# Nanobody design against a DUF3077 domain-containing protein

The target was a DUF3077 domain-containing protein from Pseudomonadaceae.

Target sequence: MTGLDSDCKEALRYAIRNCPARTTGQLAAIDYAERAIRHGLNALSPLEQKTLALELGFWLTHYQRIQECSAPGPADVETAQTPALSPTSKID

Starting nanobody, numbered sequentially along the chain: DVQLVESGGGLVHPGGSLRLSCAASGRTDDIYLMGWFRQAPGKDREFVAAINFSSGRPYYADSVQGRFTISRDNDKNSVYLQMNSLKPEDTAVYYCAAYVSGYYYGSYDDKDYWGRGTQVTVSS

This is the structural model for those sequences.
Amino acid sequence: MTGLDSDCKEALRYAIRNCPARTTGQLAAIDYAERAIRHGLNALSPLEQKTLALELGFWLTHYQRIQECSAPGPADVETAQTPALSPTSKID
Amino acid sequence: DVQLVESGGGLVHPGGSLRLSCAASGRTDDIYLMGWFRQAPGKDREFVAAINFSSGRPYYADSVQGRFTISRDNDKNSVYLQMNSLKPEDTAVYYCAAYVSGYYYGSYDDKDYWGRGTQVTVSS
Repeated sequence: MTGLDSDCKEALRYAIRNCPARTTGQLAAIDYAERAIRHGLNALSPLEQKTLALELGFWLTHYQRIQECSAPGPADVETAQTPALSPTSKID
Repeated sequence: DVQLVESGGGLVHPGGSLRLSCAASGRTDDIYLMGWFRQAPGKDREFVAAINFSSGRPYYADSVQGRFTISRDNDKNSVYLQMNSLKPEDTAVYYCAAYVSGYYYGSYDDKDYWGRGTQVTVSS
């Protein structure tokens, strides 16, 4: 597997569009998400992946819930509801 | 530690231009992003523009897209914000900020560095 599937890419694009970028950490996470779209998650270090999940997890979770309204299947999502979000969400 | 010093703020009429500068000093080798946030009285701080120091990729808030241009000088560890077509809504204190990739330092909590800010006032 050499890249992200299209659902994962769309979730990342959604997060990029909707994150307000109120902190430099959120900005870094947006930049990480852009690299992951282009080159896959393996282009990110484990720390960068953690930052992406921490800062963008709220919007990734919200994307999953939108998809659940249009398709069957559960989504496993953990979120913190502040600008510095934490939980990892399913990306692929 | 990274220290950030802003300059270039001032008073300008609507439609005018200003150029902000921010110089980083100290332990600058691992700066990943530098950029600008602003805060108007009674409002939350908001993102303005940032640039990736490795790739040169710029990022802009929707409210400044097309009017502001961010650039970098890696040799001077500096970023510049060219602000054109200024509006009264752009009046704020502008803060330089840096994100440092901290894996080698062992602490993630110290990745954000901020300057003291420079006032930009757009008024008739």

All structures were computed models of the target with the binder, and all binding outcomes were predictions, not measurements.

## Round 1

Changing the binder's aspartate 112 to glutamate, in CDR3, increased predicted affinity. Asp112 had packed against target Thr24 and hydrogen-bonded to it. Glu112 kept both contacts and added a hydrogen bond to the Thr24 backbone, probably because its extra methylene gave the carboxylate more reach. This design became the baseline.

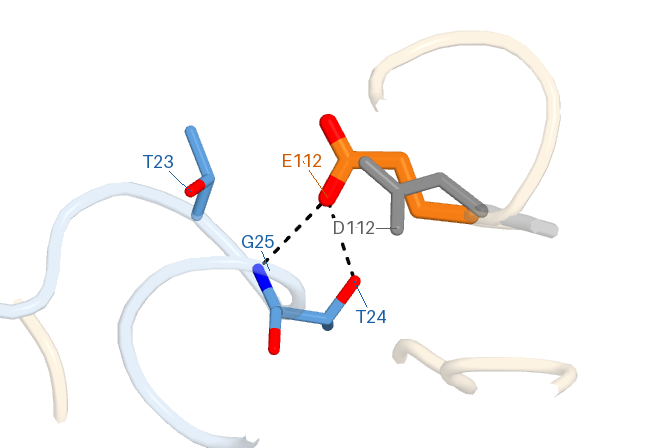
Aspartate 112 to glutamate, with the old side chain gray, the new one orange, and target Thr23, Thr24 and Gly25 blue. These views use one predicted model apiece and draw its polar contacts as dashes; the discussion ignores those that don't recur across predictions.

## Round 2

With tyrosine 59 to asparagine in CDR2 and tyrosine 108 to glutamine in CDR3, the design ranked about the same. Asn59 lost the tyrosine's packing and hydrogen bond with target Asp31, while Tyr108 had only grazed the target. Binder Leu33 gained contact with target Thr24, which may have offset the loss. The baseline stayed.

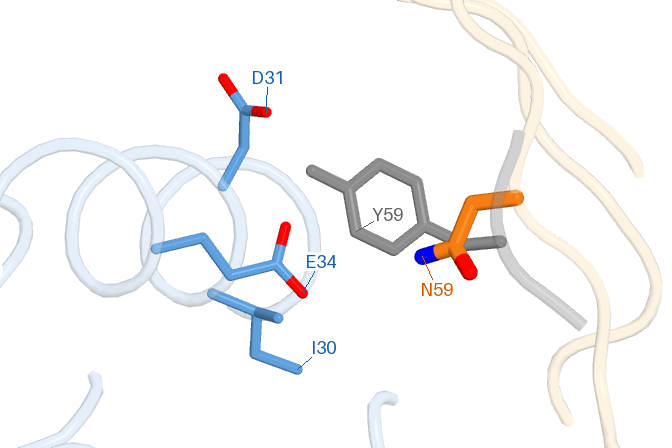
Tyrosine 59 to asparagine, near target Ile30, Asp31 and Glu34.

## Round 3

Two replacements, tyrosine 32 to glutamate in CDR1 and glutamate 112 to histidine, ranked far lower and were discarded. The variant could not be placed reliably on the target. Binder Tyr32 had hydrogen-bonded to target Asp31 and Arg35, and Glu112 to target Thr24, so disrupting either site could have been responsible.

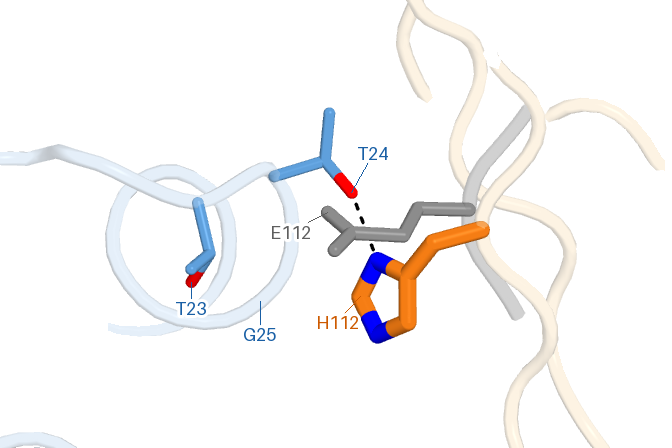
Glutamate 112 to histidine, beside target Thr23, Thr24 and Gly25.

## Round 4

Predicted affinity increased greatly with asparagine 52 to isoleucine in CDR2 and aspartate 110 to glutamate in CDR3. Position 52 traded a hydrogen bond with target Asp31 for packing against it, and binder Leu33 gained contact with target Thr24. Neither acid at 110 made a lasting contact. Improved nonpolar packing was a plausible cause, although neither replacement was tested alone. Both entered the baseline.

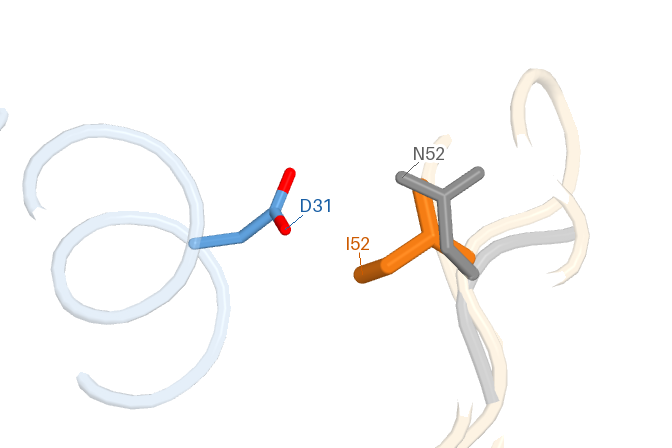
Asparagine 52 to isoleucine, next to target Asp31.

## Round 5

The variant carrying leucine 33 to glycine in CDR1 and isoleucine 52 to threonine was far inferior by the score. Its binding geometry was uncertain. In the baseline, which was retained, Leu33 lay against target Thr24, Leu27 and Ala28. Removing that side chain while making position 52 smaller and more polar probably stripped away important packing.

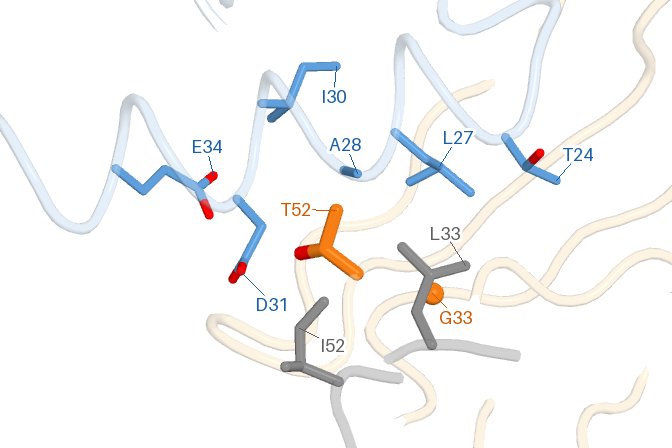
Leucine 33 to glycine and isoleucine 52 to threonine, with target Thr24, Leu27, Ala28 and Asp31.

## Round 6

Leucine 33 to isoleucine, together with arginine 57 to alanine in CDR2, ranked far worse. Ile33 still packed against target Leu27 and Ala28 but no longer reached Thr24. Ala57 gave up the arginine's packing and salt bridge with target Glu34. The lost charge pair, the altered branching at 33, or both may have mattered, and neither replacement was kept.

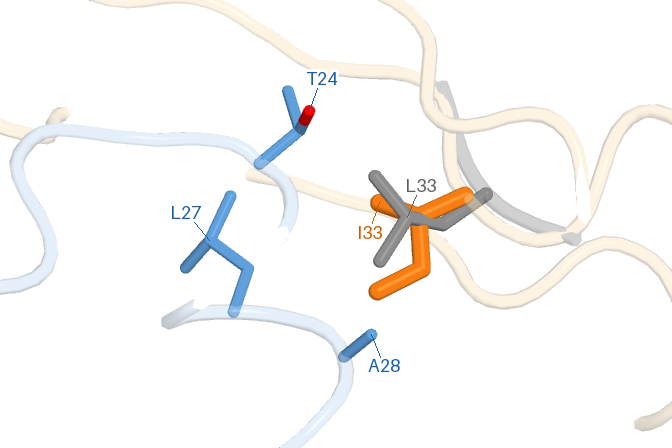
Leucine 33 to isoleucine, beside target Thr24, Leu27 and Ala28.

## Round 7

Combining tyrosine 32 to leucine with leucine 33 to isoleucine sharply decreased predicted affinity. Leu32, lacking the ring and hydroxyl, lost the hydrogen bonds to target Asp31 and Arg35 and only brushed the target's own Tyr32. Ile33 again missed target Thr24. The binder shifted and formed new contacts through Tyr59 and Glu110, which apparently did not compensate. The baseline held.

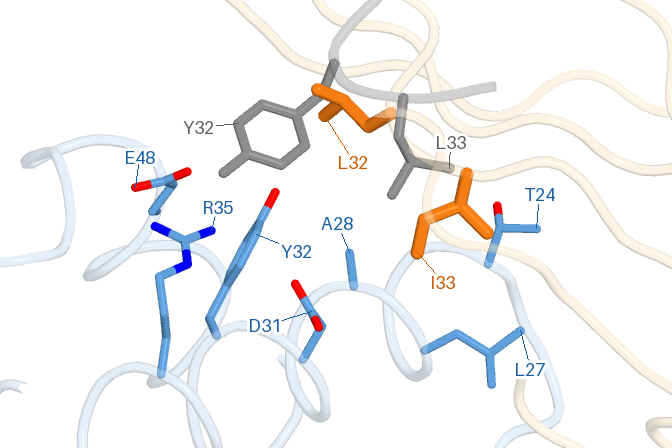
Tyrosine 32 to leucine and leucine 33 to isoleucine, with target Thr24, Leu27, Asp31, Tyr32 and Arg35.

## Round 8

The design with tyrosine 32 to glycine and, in CDR3, tyrosine 99 to valine ranked far lower and was set aside. No dependable binding arrangement emerged. Tyr99 had covered target Thr24, Gly25 and Ala28, and binder Tyr32 had covered target Ala28, Asp31 and Tyr32. Losing both rings likely left too little surface against this helix.

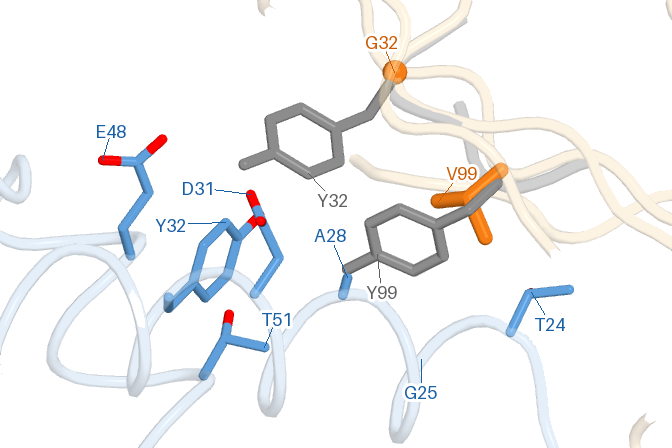
Tyrosine 32 to glycine and tyrosine 99 to valine, laid onto the earlier design's pose, with target Thr24, Ala28, Asp31 and Tyr32.

## Round 9

Isoleucine 52 to methionine plus glutamate 110 to leucine proved far inferior by the score. The modeled complex was too uncertain for contacts to explain why. Flexible methionine may have fitted against target Asp31 less well than isoleucine, or leucine may have been unfavorable at a position with no stable target partner. Both were dropped.

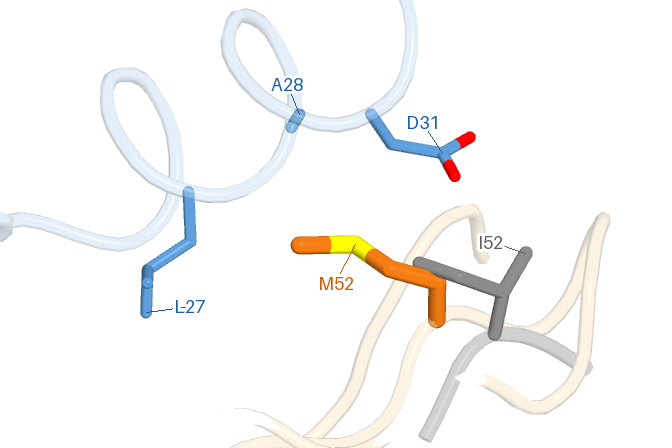
Isoleucine 52 to methionine, near target Leu27, Ala28 and Asp31.

## Round 10

A single replacement, tyrosine 108 to glutamate, left predicted affinity essentially unchanged. Tyr108 had rested against target Leu47, whereas Glu108 only skimmed target Leu54. The ring's packing therefore seemed to contribute little. The baseline kept its tyrosine.

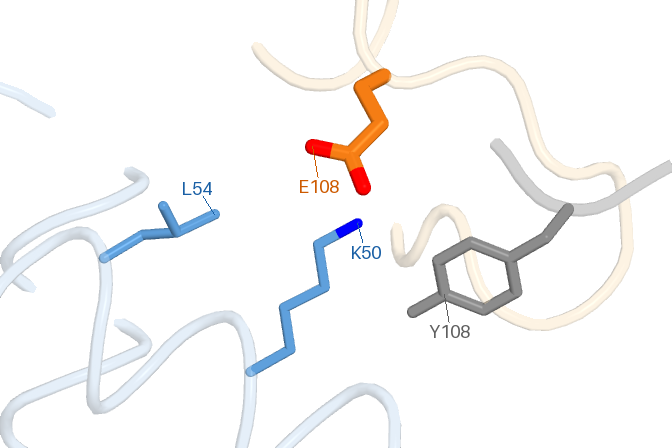
Tyrosine 108 to glutamate, with the old binder laid onto the new pose, near target Lys50 and Leu54.

## Round 11

With tyrosine 99 to methionine and glutamate 112 to glutamine, the design ranked worse. Gln112 preserved the glutamate's contacts with target Thr24, but Met99 reached only Thr24, leaving Gly25 and Ala28. The binder also moved, and its framework Phe37 lost contact with Thr24. The missing ring was a likely cause, though the lost charge at 112 could not be excluded. The baseline remained.

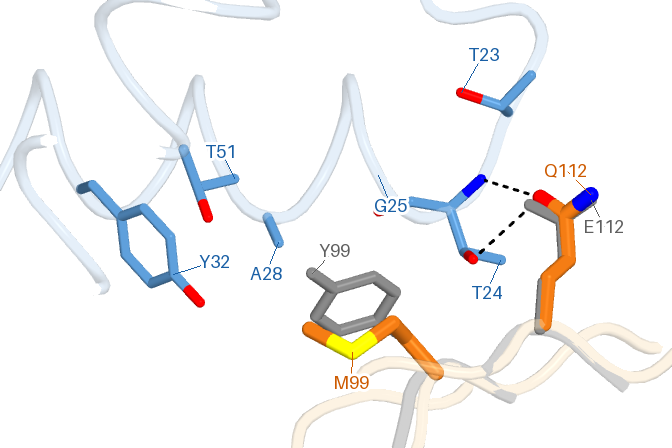
Tyrosine 99 to methionine and glutamate 112 to glutamine, with target Thr23, Thr24, Gly25 and Ala28.

## Round 12

Tyrosine 99 to histidine and serine 101 to glutamine, both in CDR3, gave a design that was superior by the score. His99 kept a ring against target Thr24 and Ala28 and added hydrogen bonds to Thr24, including its backbone. Ser101 had scarcely reached target Tyr32, while the longer Gln101 hydrogen-bonded to both that residue and target Glu48.

Binder Glu110 now engaged target Tyr32, Leu47 and Thr51, although binder Tyr32, Leu33 and Phe37 each lost some packing. The wider polar network presumably outweighed those losses, and the pair was carried into the baseline.

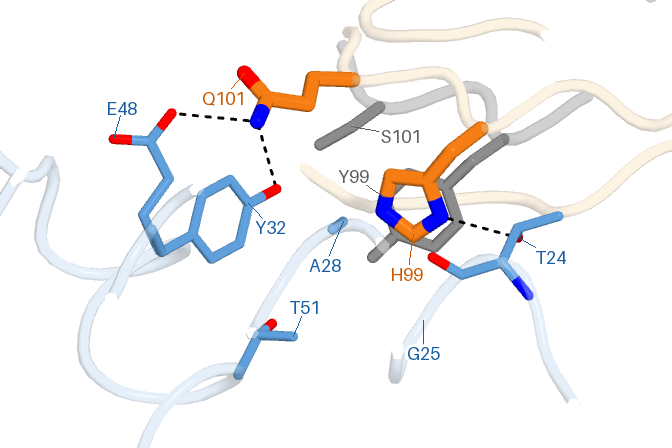
Tyrosine 99 to histidine and serine 101 to glutamine, with target Thr24, Ala28, Tyr32 and Glu48.

## Round 13

The ranking hardly moved with serine 107 to glutamate and glutamate 110 to aspartate, both in CDR3. Position 107 had no consistent target contact in either form. The shorter Asp110 kept contact with target Leu47 and Thr51 but lost the hydrogen bond to target Tyr32, and binder His99 lost its bond to the target Thr24 backbone. Those bonds appeared dispensable here. The baseline was unchanged.

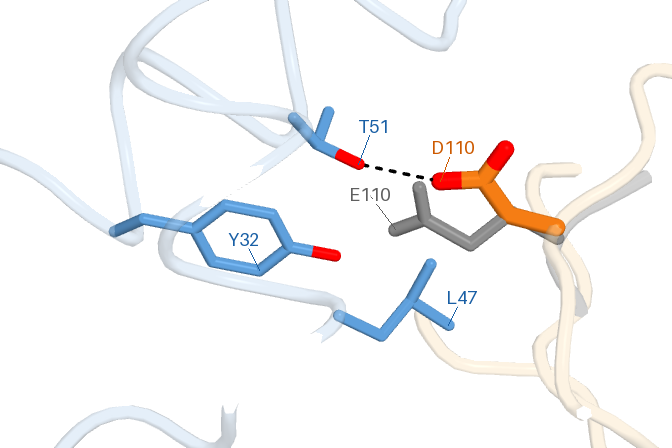
Glutamate 110 to aspartate, near target Tyr32, Leu47 and Thr51.

## Round 14

Predicted affinity decreased steeply with tyrosine 32 to methionine and arginine 57 to glutamate. Met32 lost the hydrogen bonds to target Asp31 and Arg35. Glu57 formed a salt bridge with target Arg38, but gave up the one with Glu34 and brought a negative charge close to Asp31. That repulsion may have compounded the loss of the tyrosine, and the pair was rejected.

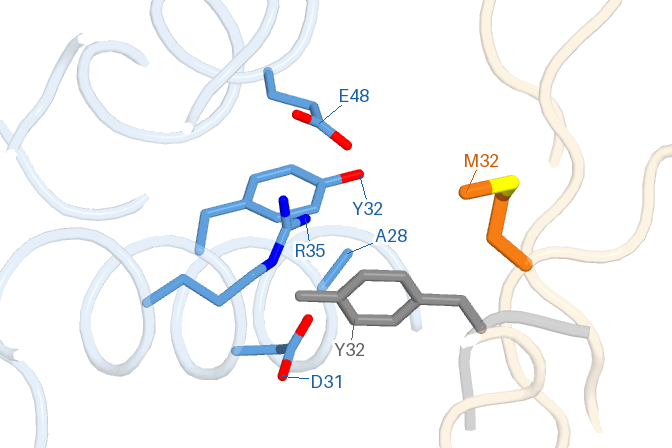
Tyrosine 32 to methionine, with target Asp31, Tyr32, Arg35 and Glu48.

## Round 15

Tyrosine 59 to tryptophan, paired with glutamate 110 to asparagine, ranked lower and was not kept. Trp59 packed against target Leu27 in place of Ile30 and Asp31, losing the Asp31 hydrogen bond. Asn110 made the same contacts as the tolerated Asp110 of round 13. Since a small residue at 59 had been tolerated in round 2, tryptophan's bulk or the missing charge at 110 seemed the likelier explanations.

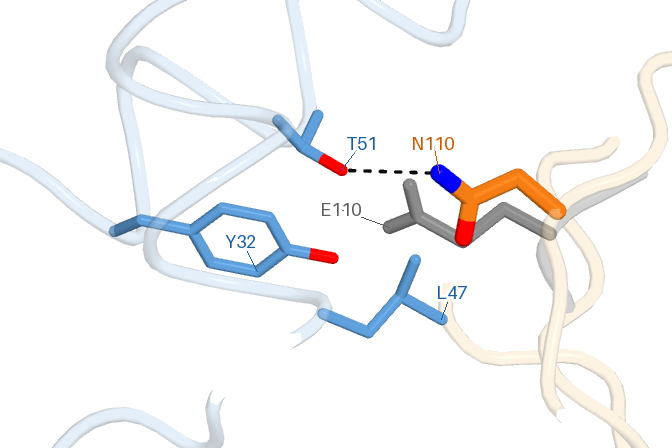
Glutamate 110 to asparagine, beside target Tyr32, Leu47 and Thr51.

## Round 16

Two CDR3 replacements, alanine 97 to proline and tyrosine 108 to tryptophan, were about level with the baseline by the score. Pro97 turned a marginal contact with target Thr24 into packing, while Trp108 largely withdrew from target Leu47. These effects may have been small or may have canceled. Neither replacement was adopted.

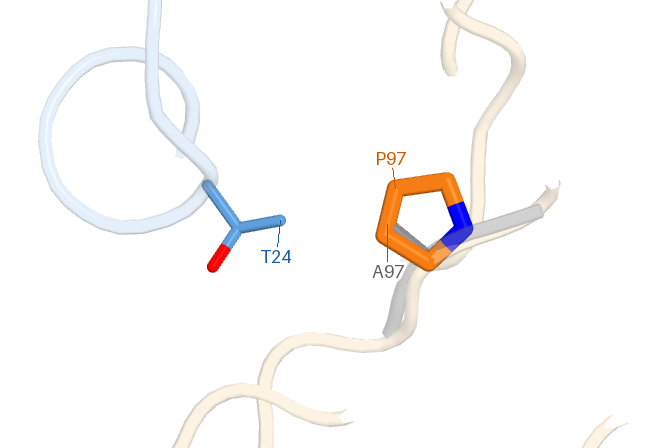
Alanine 97 to proline, next to target Thr24.

## Round 17

The combination of tyrosine 32 to glutamate and glutamine 101 to asparagine was inferior by the score. Glu32 hydrogen-bonded to target Tyr32, but lost Asp31 and Arg35 and sat near the like-charged Glu48. Asn101 seemed too short to keep the glutamine's hydrogen bonds to target Tyr32 and Glu48. Either change could have weakened the polar network, and the baseline stood.

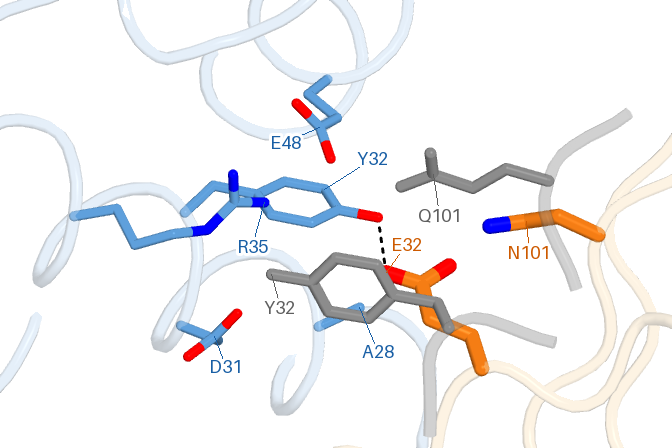
Tyrosine 32 to glutamate and glutamine 101 to asparagine, with target Asp31, Tyr32, Arg35 and Glu48.

## Round 18

Changing tyrosine 32 to leucine and, in CDR3, alanine 98 to glycine decreased predicted affinity. Leu32 again made only glancing contact with target Tyr32, and binder Gln101 lost its hydrogen bonds. Position 98 stayed at the fringe of target Thr24. The lost tyrosine offered the simpler explanation, though glycine might also have loosened the loop. Neither was retained.

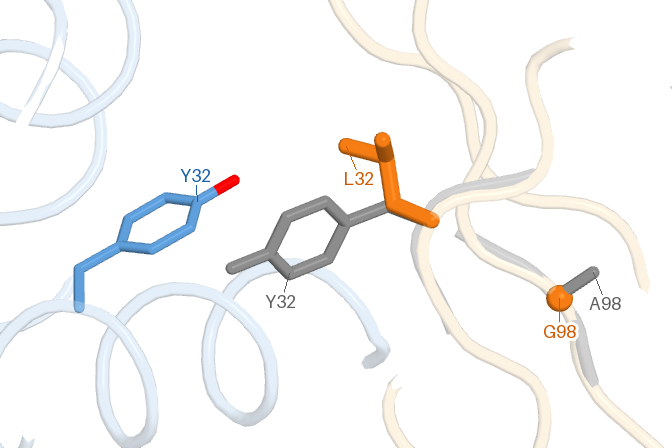
Tyrosine 32 to leucine and alanine 98 to glycine, with the old binder laid onto the new pose, near target Tyr32.

## The best design and what the predictions favored

The round 12 design was the best overall, ranking far higher than the start with a confidently modeled interface. It carried asparagine 52 to isoleucine, tyrosine 99 to histidine, serine 101 to glutamine, aspartate 110 to glutamate and aspartate 112 to glutamate.

Final sequence: DVQLVESGGGLVHPGGSLRLSCAASGRTDDIYLMGWFRQAPGKDREFVAAIIFSSGRPYYADSVQGRFTISRDNDKNSVYLQMNSLKPEDTAVYYCAAHVQGYYYGSYDEKEYWGRGTQVTVSS

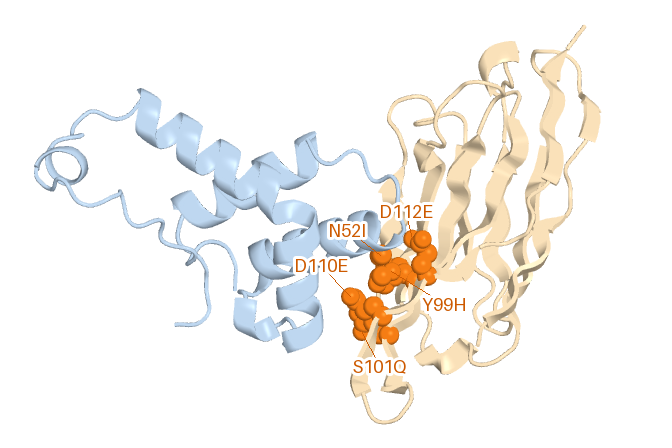
The final complex, with the target pale blue, the binder pale orange and side chains that differ from the start as orange spheres.

The predictions favored nonpolar packing along the target helix bearing Leu27, Ala28 and Asp31, supplied by binder Leu33 and Ile52 alongside the unvaried Phe37, Phe47 and Ala50. Around this patch, they favored tyrosine at binder position 32 for target Asp31 and Arg35, and arginine at 57 opposite target Glu34. In CDR3 they preferred polar side chains with enough reach: Glu112 and His99 for target Thr24, and Gln101 for target Tyr32 and Glu48. Only the gain from Glu112 was isolated, and the other preferences were inferred from paired replacements.

Binder positions 107 and 108 tolerated change, and 110 accepted either acid. The predictions disfavored designs that replaced binder Tyr32, Leu33, Ile52 or Arg57, removed the ring at 99, shortened Gln101, enlarged Tyr59, or gave up the negative charge at 110 or 112.